A three-helix minibinder against a bacterial DUF1330 protein

The starting design was a 93-residue minibinder that lay across a mostly helical face of its target, a bacterial DUF1330 domain-containing protein. All structures and binding outcomes described here were computed, not measured.

The target: MTAYISITREKTRDPELFEEYKSKVRSTLAAYGAVILANQGRHDVLEGAPTEGVVLLKFSTYDDALAWYHSEAYQSVSVPRLQGSDHRYVIFDGMDGS

The starting binder: QATAEDERHSREMAQGIIAAIRESGSVRTATKWIRILQRRIRWVRRFARYLARKGGAKNRRHVRRLRAKVRHLRRLLPTVRRLRREVRRANNQ

In silico complex, binder last:
């Protein structure tokens, strides 16, 4: 079943650390078949807490999405992201049953 | 069984965390990384158990890599705790 990871950036404390992360993260995605559906584009927070940016990733399976998130490659490049910024990551199933 | 590339990434991650804590000079930063590492251990173990139940050669290979990752994280955790104690002592002087 198709799965997604939504990523909302809640706060950027250190823009240079976040930019370091951004420069490296794309190379971690291809091995897991990830498709970037949205990447920091226009957004509006219609209700709830502020969000500085939104990313949406698509994977062929939930297991592939988890495998990417827990991969050593991704976890290594994520250190500056976690040090310099706060995010909410949510993994979820799609609807299409495919 | 971790690959050489997995081991390189794991070392880079550990070095990055240690550097971040030292540069911050902050007990709060070290405590944050301890909590992140503990959460990662819980989630990686959960994922490994799930894949082990599903079975199959691909999943068994992945489980071995995930278990190696847990061992690395568990070894890293006391290093970060020791670093937190060092930062705390320095801040109290």
């Amino acid at each position: 079943m198709t799965a997604y990871i939504s990523i909302t950036r809640e706060k950027t404390r250190d823009p240079e650390l976040f930019e370091e992360y951004k420069s490296k993260v794309r190379s971690t995605l291809a091995a897991y078949g990830a498709v970037i559906l949205a990447n920091q584009g226009r957004h509006d927070v219609l209700e709830g807490a502020p969000t500085e940016g939104v990313v949406l990733l698509k994977f062929s399976t939930y297991d592939d999405a988890l495998a990417w998130y827990h991969s050593e490659a991704y976890q290594s490049v994520s250190v500056p992201r976690l040090q310099g910024s706060d995010h909410r990551y949510v993994i979820f199933d799609g609807m299409d049953g495919s | 069984q971790a690959t050489a590339e997995d081991e390189r990434h794991s070392r880079e991650m550990a070095q990055g965390i240690i550097a971040a804590i030292r540069e911050s000079g902050s007990v709060r930063t070290a405590t944050k990384w301890i909590r992140i590492l503990q959460r990662r251990i819980r989630w990686v173990r959960r994922f490994a158990r799930y894949l082990a139940r599903k079975g199959g050669a691909k999943n068994r290979r992945h489980v071995r890599r995930l278990r190696a990752k847990v061992r690395h994280l568990r070894r890293l955790l006391p290093t970060v705790r020791r670093l937190r104690r060092e930062v705390r002592r320095a801040n109290n002087q």

The binder's second helix made most of the contacts, running from K32 and W33, near target L82, past target Q75 and H70 to F47, Y50 and K54, around target D63. Its first helix followed the target from E72 to Q83, and its third touched target A67, H70 and E72. Each candidate was made from the best design so far, the working design, and compared with it.

1. When W43Q was applied to the binder, predicted binding went up. In the second helix, glutamine rested against target H70 as tryptophan had, so the large ring seemed dispensable. Binder R39 gained a hydrogen bond to target Y69, while binder Y50 lost one to target D63. This candidate became the working design.

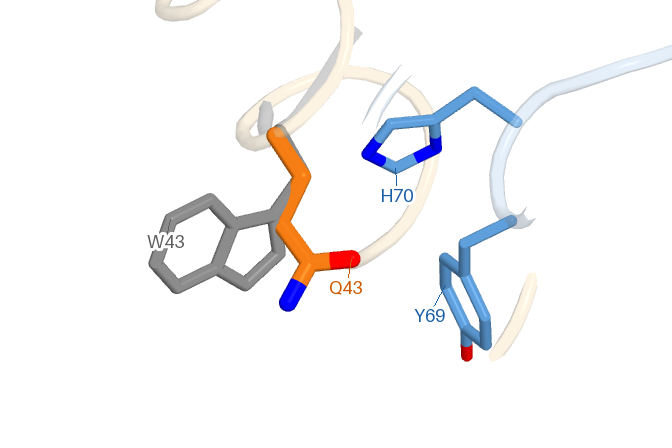
W43Q beside target Y69 and H70, with the old side chain gray, the new one orange and target residues blue. In every panel, a dashed line is a polar contact in that particular model; the description keeps to bonds found in a majority of the models.

2. In the W33H, Q43M, K69S variant, modelled recognition of the target was poorer. Binder W33 had covered target V79 and L82 and hydrogen-bonded to Q83, whereas histidine held no lasting contact. M43 still met target H70, and S69 gained a hydrogen bond to target E72. Losing the tryptophan's broad surface was a plausible cause, though untested alone.

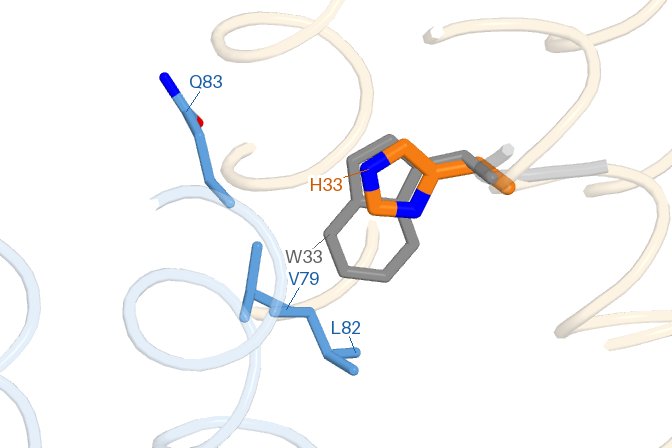
W33H with target V79, L82 and Q83.

3. With H9Y, R40G and F47L introduced, binding was predicted to weaken sharply. The binder could no longer be placed reliably. Previously, H9 had touched target E72 and A73, R40 had hydrogen-bonded to target Q75 and S78, and F47 had covered target D63, L66 and A67. Glycine also tends to destabilize helices, but the blame could not be apportioned.

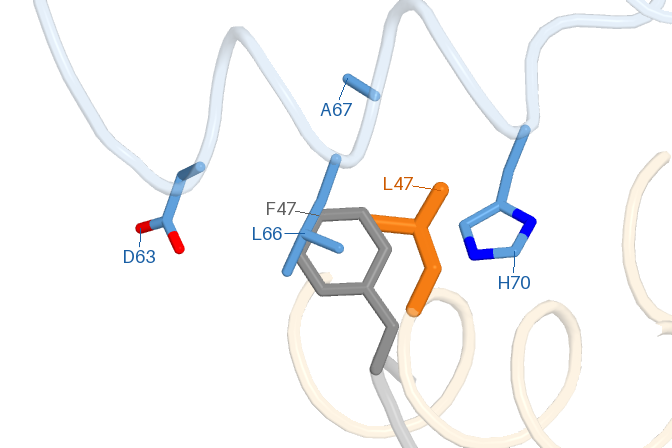
F47L with target D63, L66, A67 and H70.

4. For the binder carrying R39M, R40Y and Q43H, predicted association was strongly disfavored relative to the working design. Again, no dependable binding arrangement emerged. The mutations removed both arginines that had hydrogen-bonded to target Y69, Q75 and S78, which may have left this polar patch poorly matched.

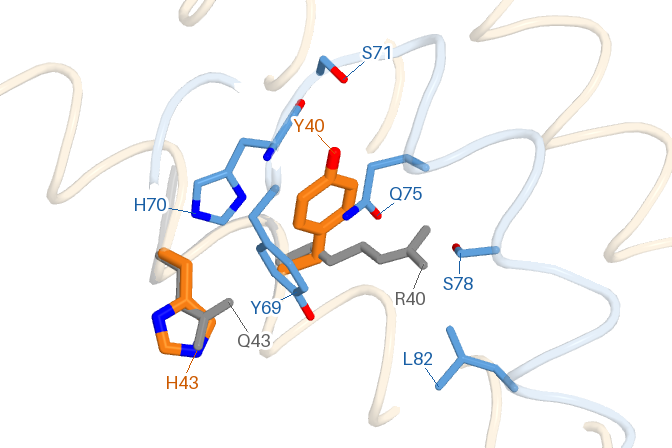
R40Y and Q43H, laid onto the earlier design's pose, with target Y69, H70, Q75 and S78.

5. Per the model, R40Q probably left affinity about the same. Glutamine kept the hydrogen bond to target Q75 and gave up the one to S78, while binder K32 gained a salt bridge with target D86. Arginine itself was apparently not essential here, though it stayed in the working design.

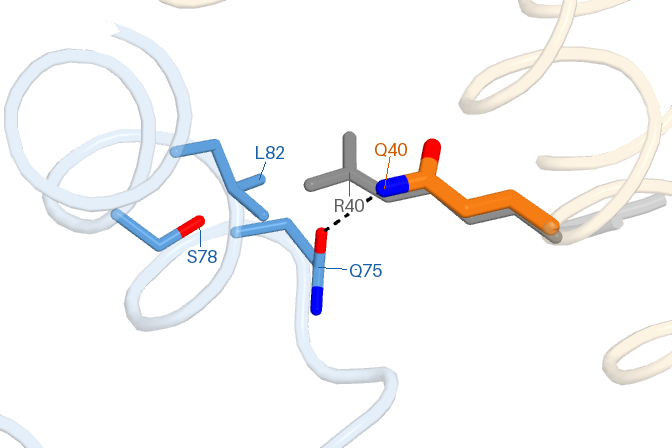
R40Q with target Q75, S78 and L82.

6. Following I17F, R40Y and Q43K, the target was predicted to be bound far less well. The binder's position became uncertain. I17 had sat against target V79, and Q43 against target H70. As in candidate 4, a rigid ring at binder position 40 may have fitted badly, but neither case isolated it.

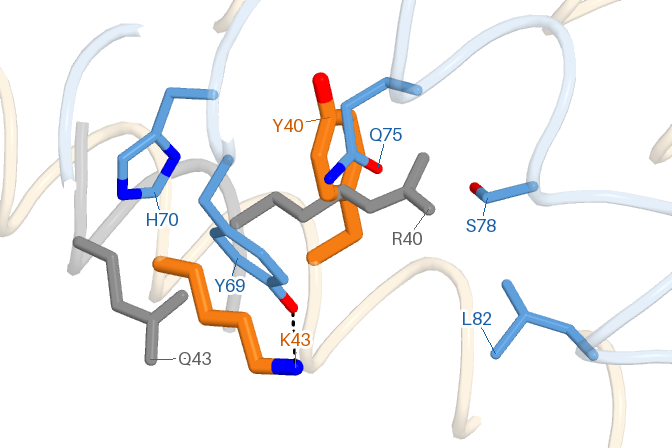
R40Y and Q43K with target Y69, H70, Q75 and S78.

7. When G16L was applied, predicted binding stayed flat. Glycine in the first helix had only grazed target V79, and leucine made fuller contact. Extra hydrophobic contact often helps, but here it brought no clear benefit and was not kept.

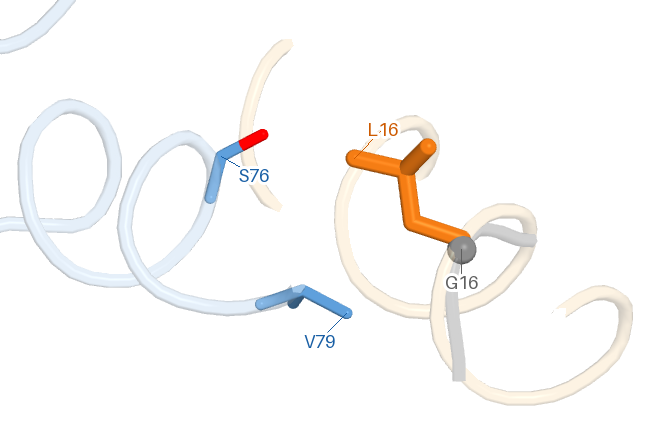
G16L with target S76 and V79.

8. In the V44K variant, modelled recognition was essentially unchanged. Lysine preserved valine's contact with target H70 and added hydrogen bonds to that residue's backbone and to target Q75. Binder R40 lost its own bond to Q75, so the gain may have been partly an exchange. The working design stood.

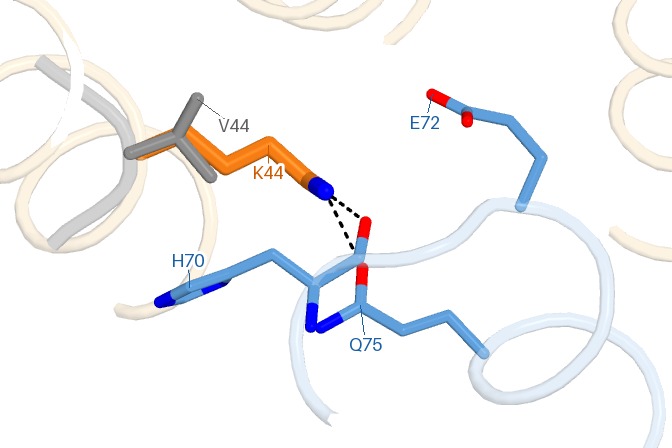
V44K with target H70, E72 and Q75.

9. With K32R introduced, binding was predicted to stay about the same. Arginine remained close to the like-charged target R13 and lost lysine's hydrogen bond to the backbone of target L82. Binder W33 gained contact with target Q83, perhaps compensating. Lysine was retained.

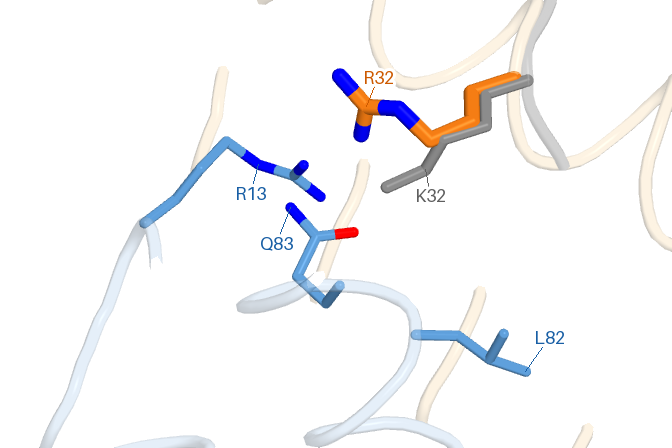
K32R with target R13, L82 and Q83.

10. For the binder carrying E12K, V44K and K69S, predicted association was favored over the working design. K44 bonded to target H70 and Q75 as in candidate 8, and now also formed a salt bridge with target E72. S69, in the third helix, hydrogen-bonded to E72, which lysine had merely touched. Binder S10 bonded to E72 too, and binder D6 no longer brought its negative charge close. E12 had brushed target S76, whereas K12 sat near the like-charged target K24, with no obvious benefit. Since V44K alone had been neutral, the improved surroundings of E72 may have depended on the combination. All three mutations entered the working design.

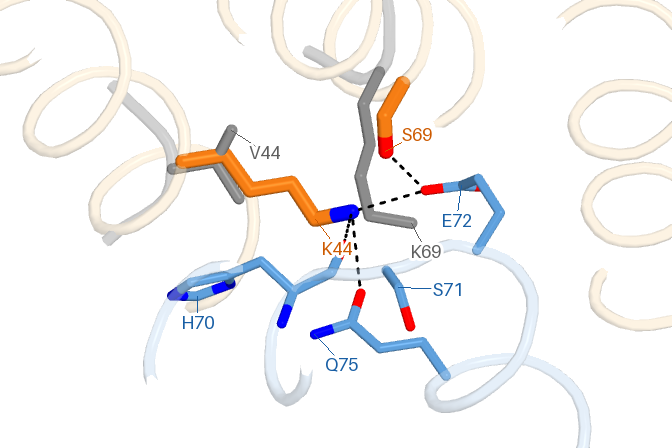
V44K and K69S with target H70, E72 and Q75.

11. Per the model, A20N probably did not alter affinity. Asparagine in the first helix lay against target Q83 as alanine had, and its amide found no hydrogen bond with the target. Alanine stayed.

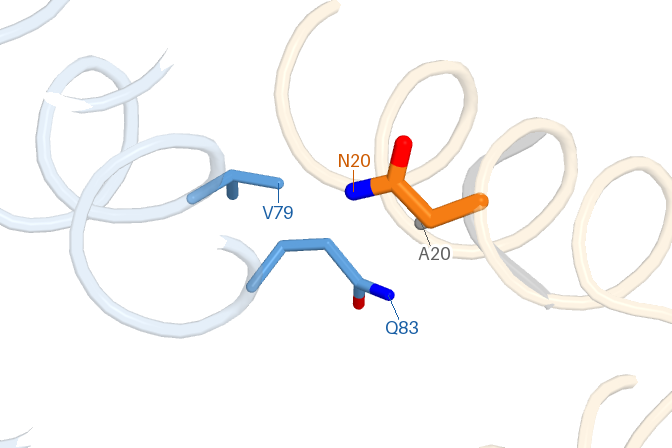
A20N with target V79 and Q83.

12. Following R40Q, now in the new working design, the target was predicted to be bound about as well. Arginine's hydrogen bond to target S78 gave way to glutamine's bond to target Q75, while binder K44 lost its own to Q75. The two positions seemed to trade that partner, and the mutation was not kept.

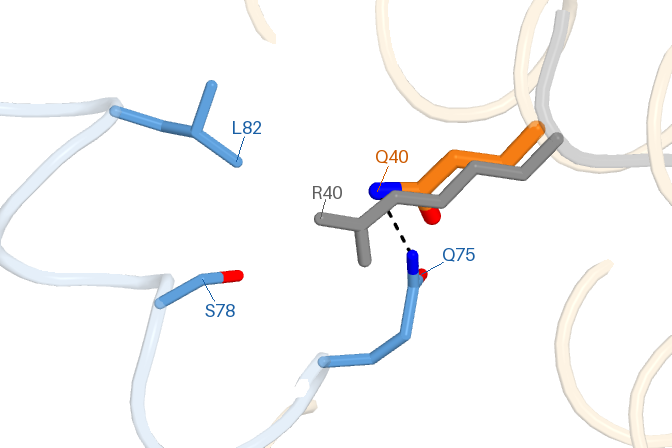
R40Q with target Q75, S78 and L82.

13. When K44R was applied, predicted binding went down. Arginine kept the salt bridge with target E72 and the hydrogen bond to Q75, but lost the bond to the backbone of target H70. Positive charge alone was apparently not enough, and lysine's compact tip may have suited this pocket better than arginine's broad, flat one.

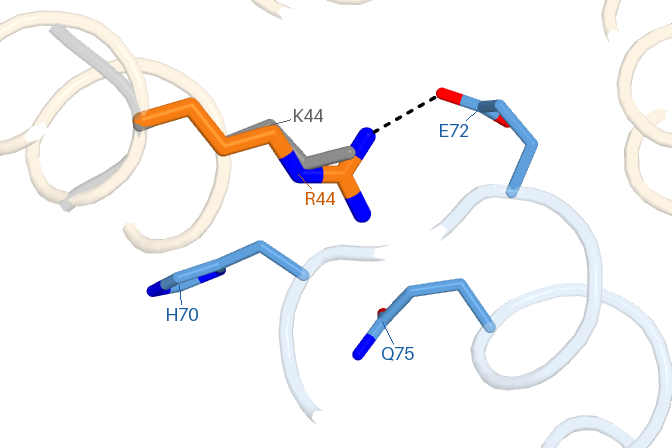
K44R with target H70, E72 and Q75.

14. In the R40M variant, modelled recognition was intact. Methionine lay along target Q75 without arginine's hydrogen bond to S78, suggesting that a flexible, unbranched side chain could serve here without charge or hydrogen bonds. With no gain, arginine remained.

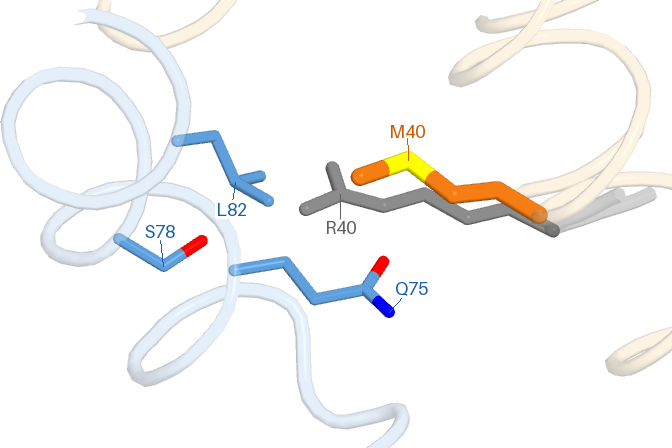
R40M with target Q75, S78 and L82.

15. With I17A, K32N and F47L introduced, binding was predicted to weaken. A17 scarcely reached target V79, and N32 lost lysine's bonds to target L82 and D86. L47 touched target L66 and H70 but gave up D63 and A67, and binder Y50 also left D63. The shorter side chains thinned both ends of the interface, so no single mutation could be blamed.

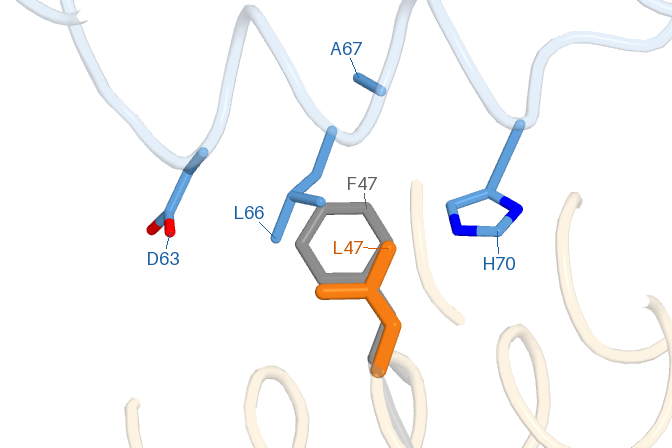
F47L with target D63, L66, A67 and H70.

16. For the binder carrying Y50Q, predicted association was on par with the working design. Tyrosine had leaned on target D63 and hydrogen-bonded to it, while glutamine made no stable contact. Binder L51 came against D63, perhaps making up the difference. Tyrosine looked dispensable, but was retained.

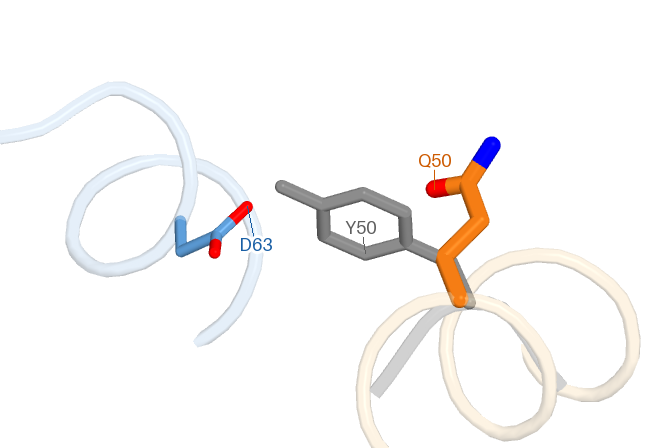
Y50Q with target D63.

17. Per the model, W33Q, R40L and K44A together probably lowered affinity greatly. Q33 lost the tryptophan's hold on target V79, L82 and Q83. L40 touched target Q75 without bonding to S78, and A44 gave up lysine's polar network, barely reaching target H70. Stripping both the hydrophobic patch and the polar center likely explained the size of the drop.

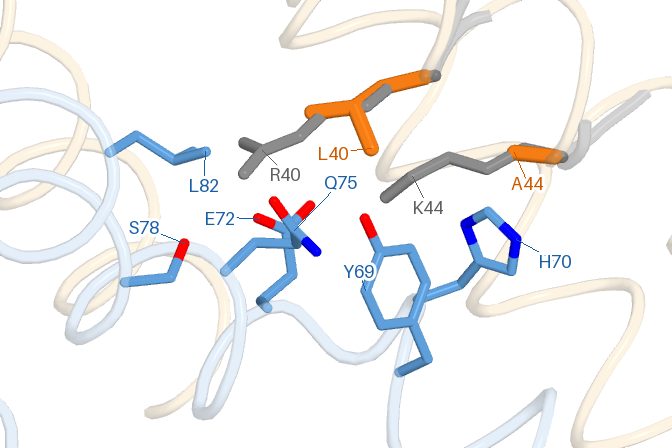
R40L and K44A with target H70, E72, Q75 and S78.

18. Following K12F, I36L and S69E, the target was predicted to be bound far less well. F12 shed lysine's like-charge pairing with target K24 but only skimmed target S76, and L36 still met target L82. E69 replaced serine's hydrogen bond to target E72 with a negative charge beside it. Repulsion was a likely contributor, although binder I17 also lost contact with target V79 and binder W33 lost its bond to target Q83.

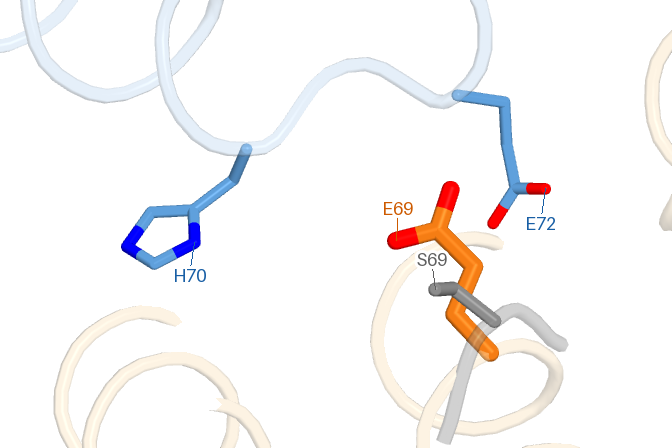
S69E with target H70 and E72.

The best design overall was therefore candidate 10, carrying E12K, W43Q, V44K and K69S. It was predicted to bind far better than the starting design, with a confidently modelled interface.

The final binder: QATAEDERHSRKMAQGIIAAIRESGSVRTATKWIRILQRRIRQKRRFARYLARKGGAKNRRHVRRLRASVRHLRRLLPTVRRLRREVRRANNQ

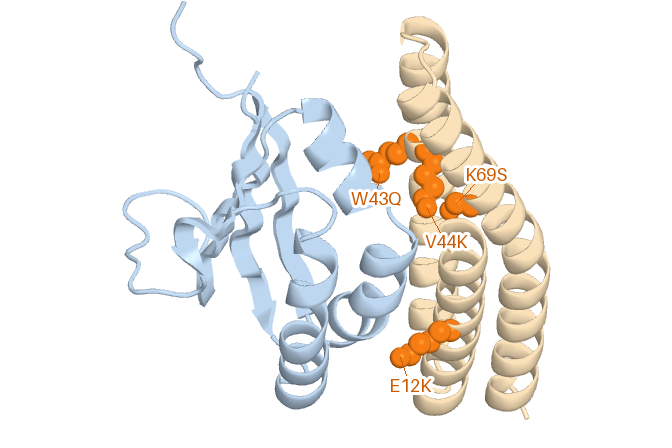
The whole final complex, with the target pale blue, the binder pale orange and side chains that differ from the start as orange spheres.

So what did this target want? At the polar center, around target H70, E72 and Q75, the predictions favored glutamine over tryptophan at binder position 43 and lysine over arginine at 44, with that lysine paying off only alongside serine at 69 and lysine at 12. Binder position 40 accepted long, flexible arginine, glutamine or methionine, while positions 16, 20 and 50 tolerated the substitutions tried.

On either side, the predictions favored keeping substantial hydrophobic side chains: binder W33 and I17 against the target's V79 and L82 patch, and binder F47 over target L66 and A67. They argued against shrinking those residues, placing glycine or tyrosine at binder position 40, or setting an acidic side chain beside target E72, though each of these warnings came from candidates with several mutations.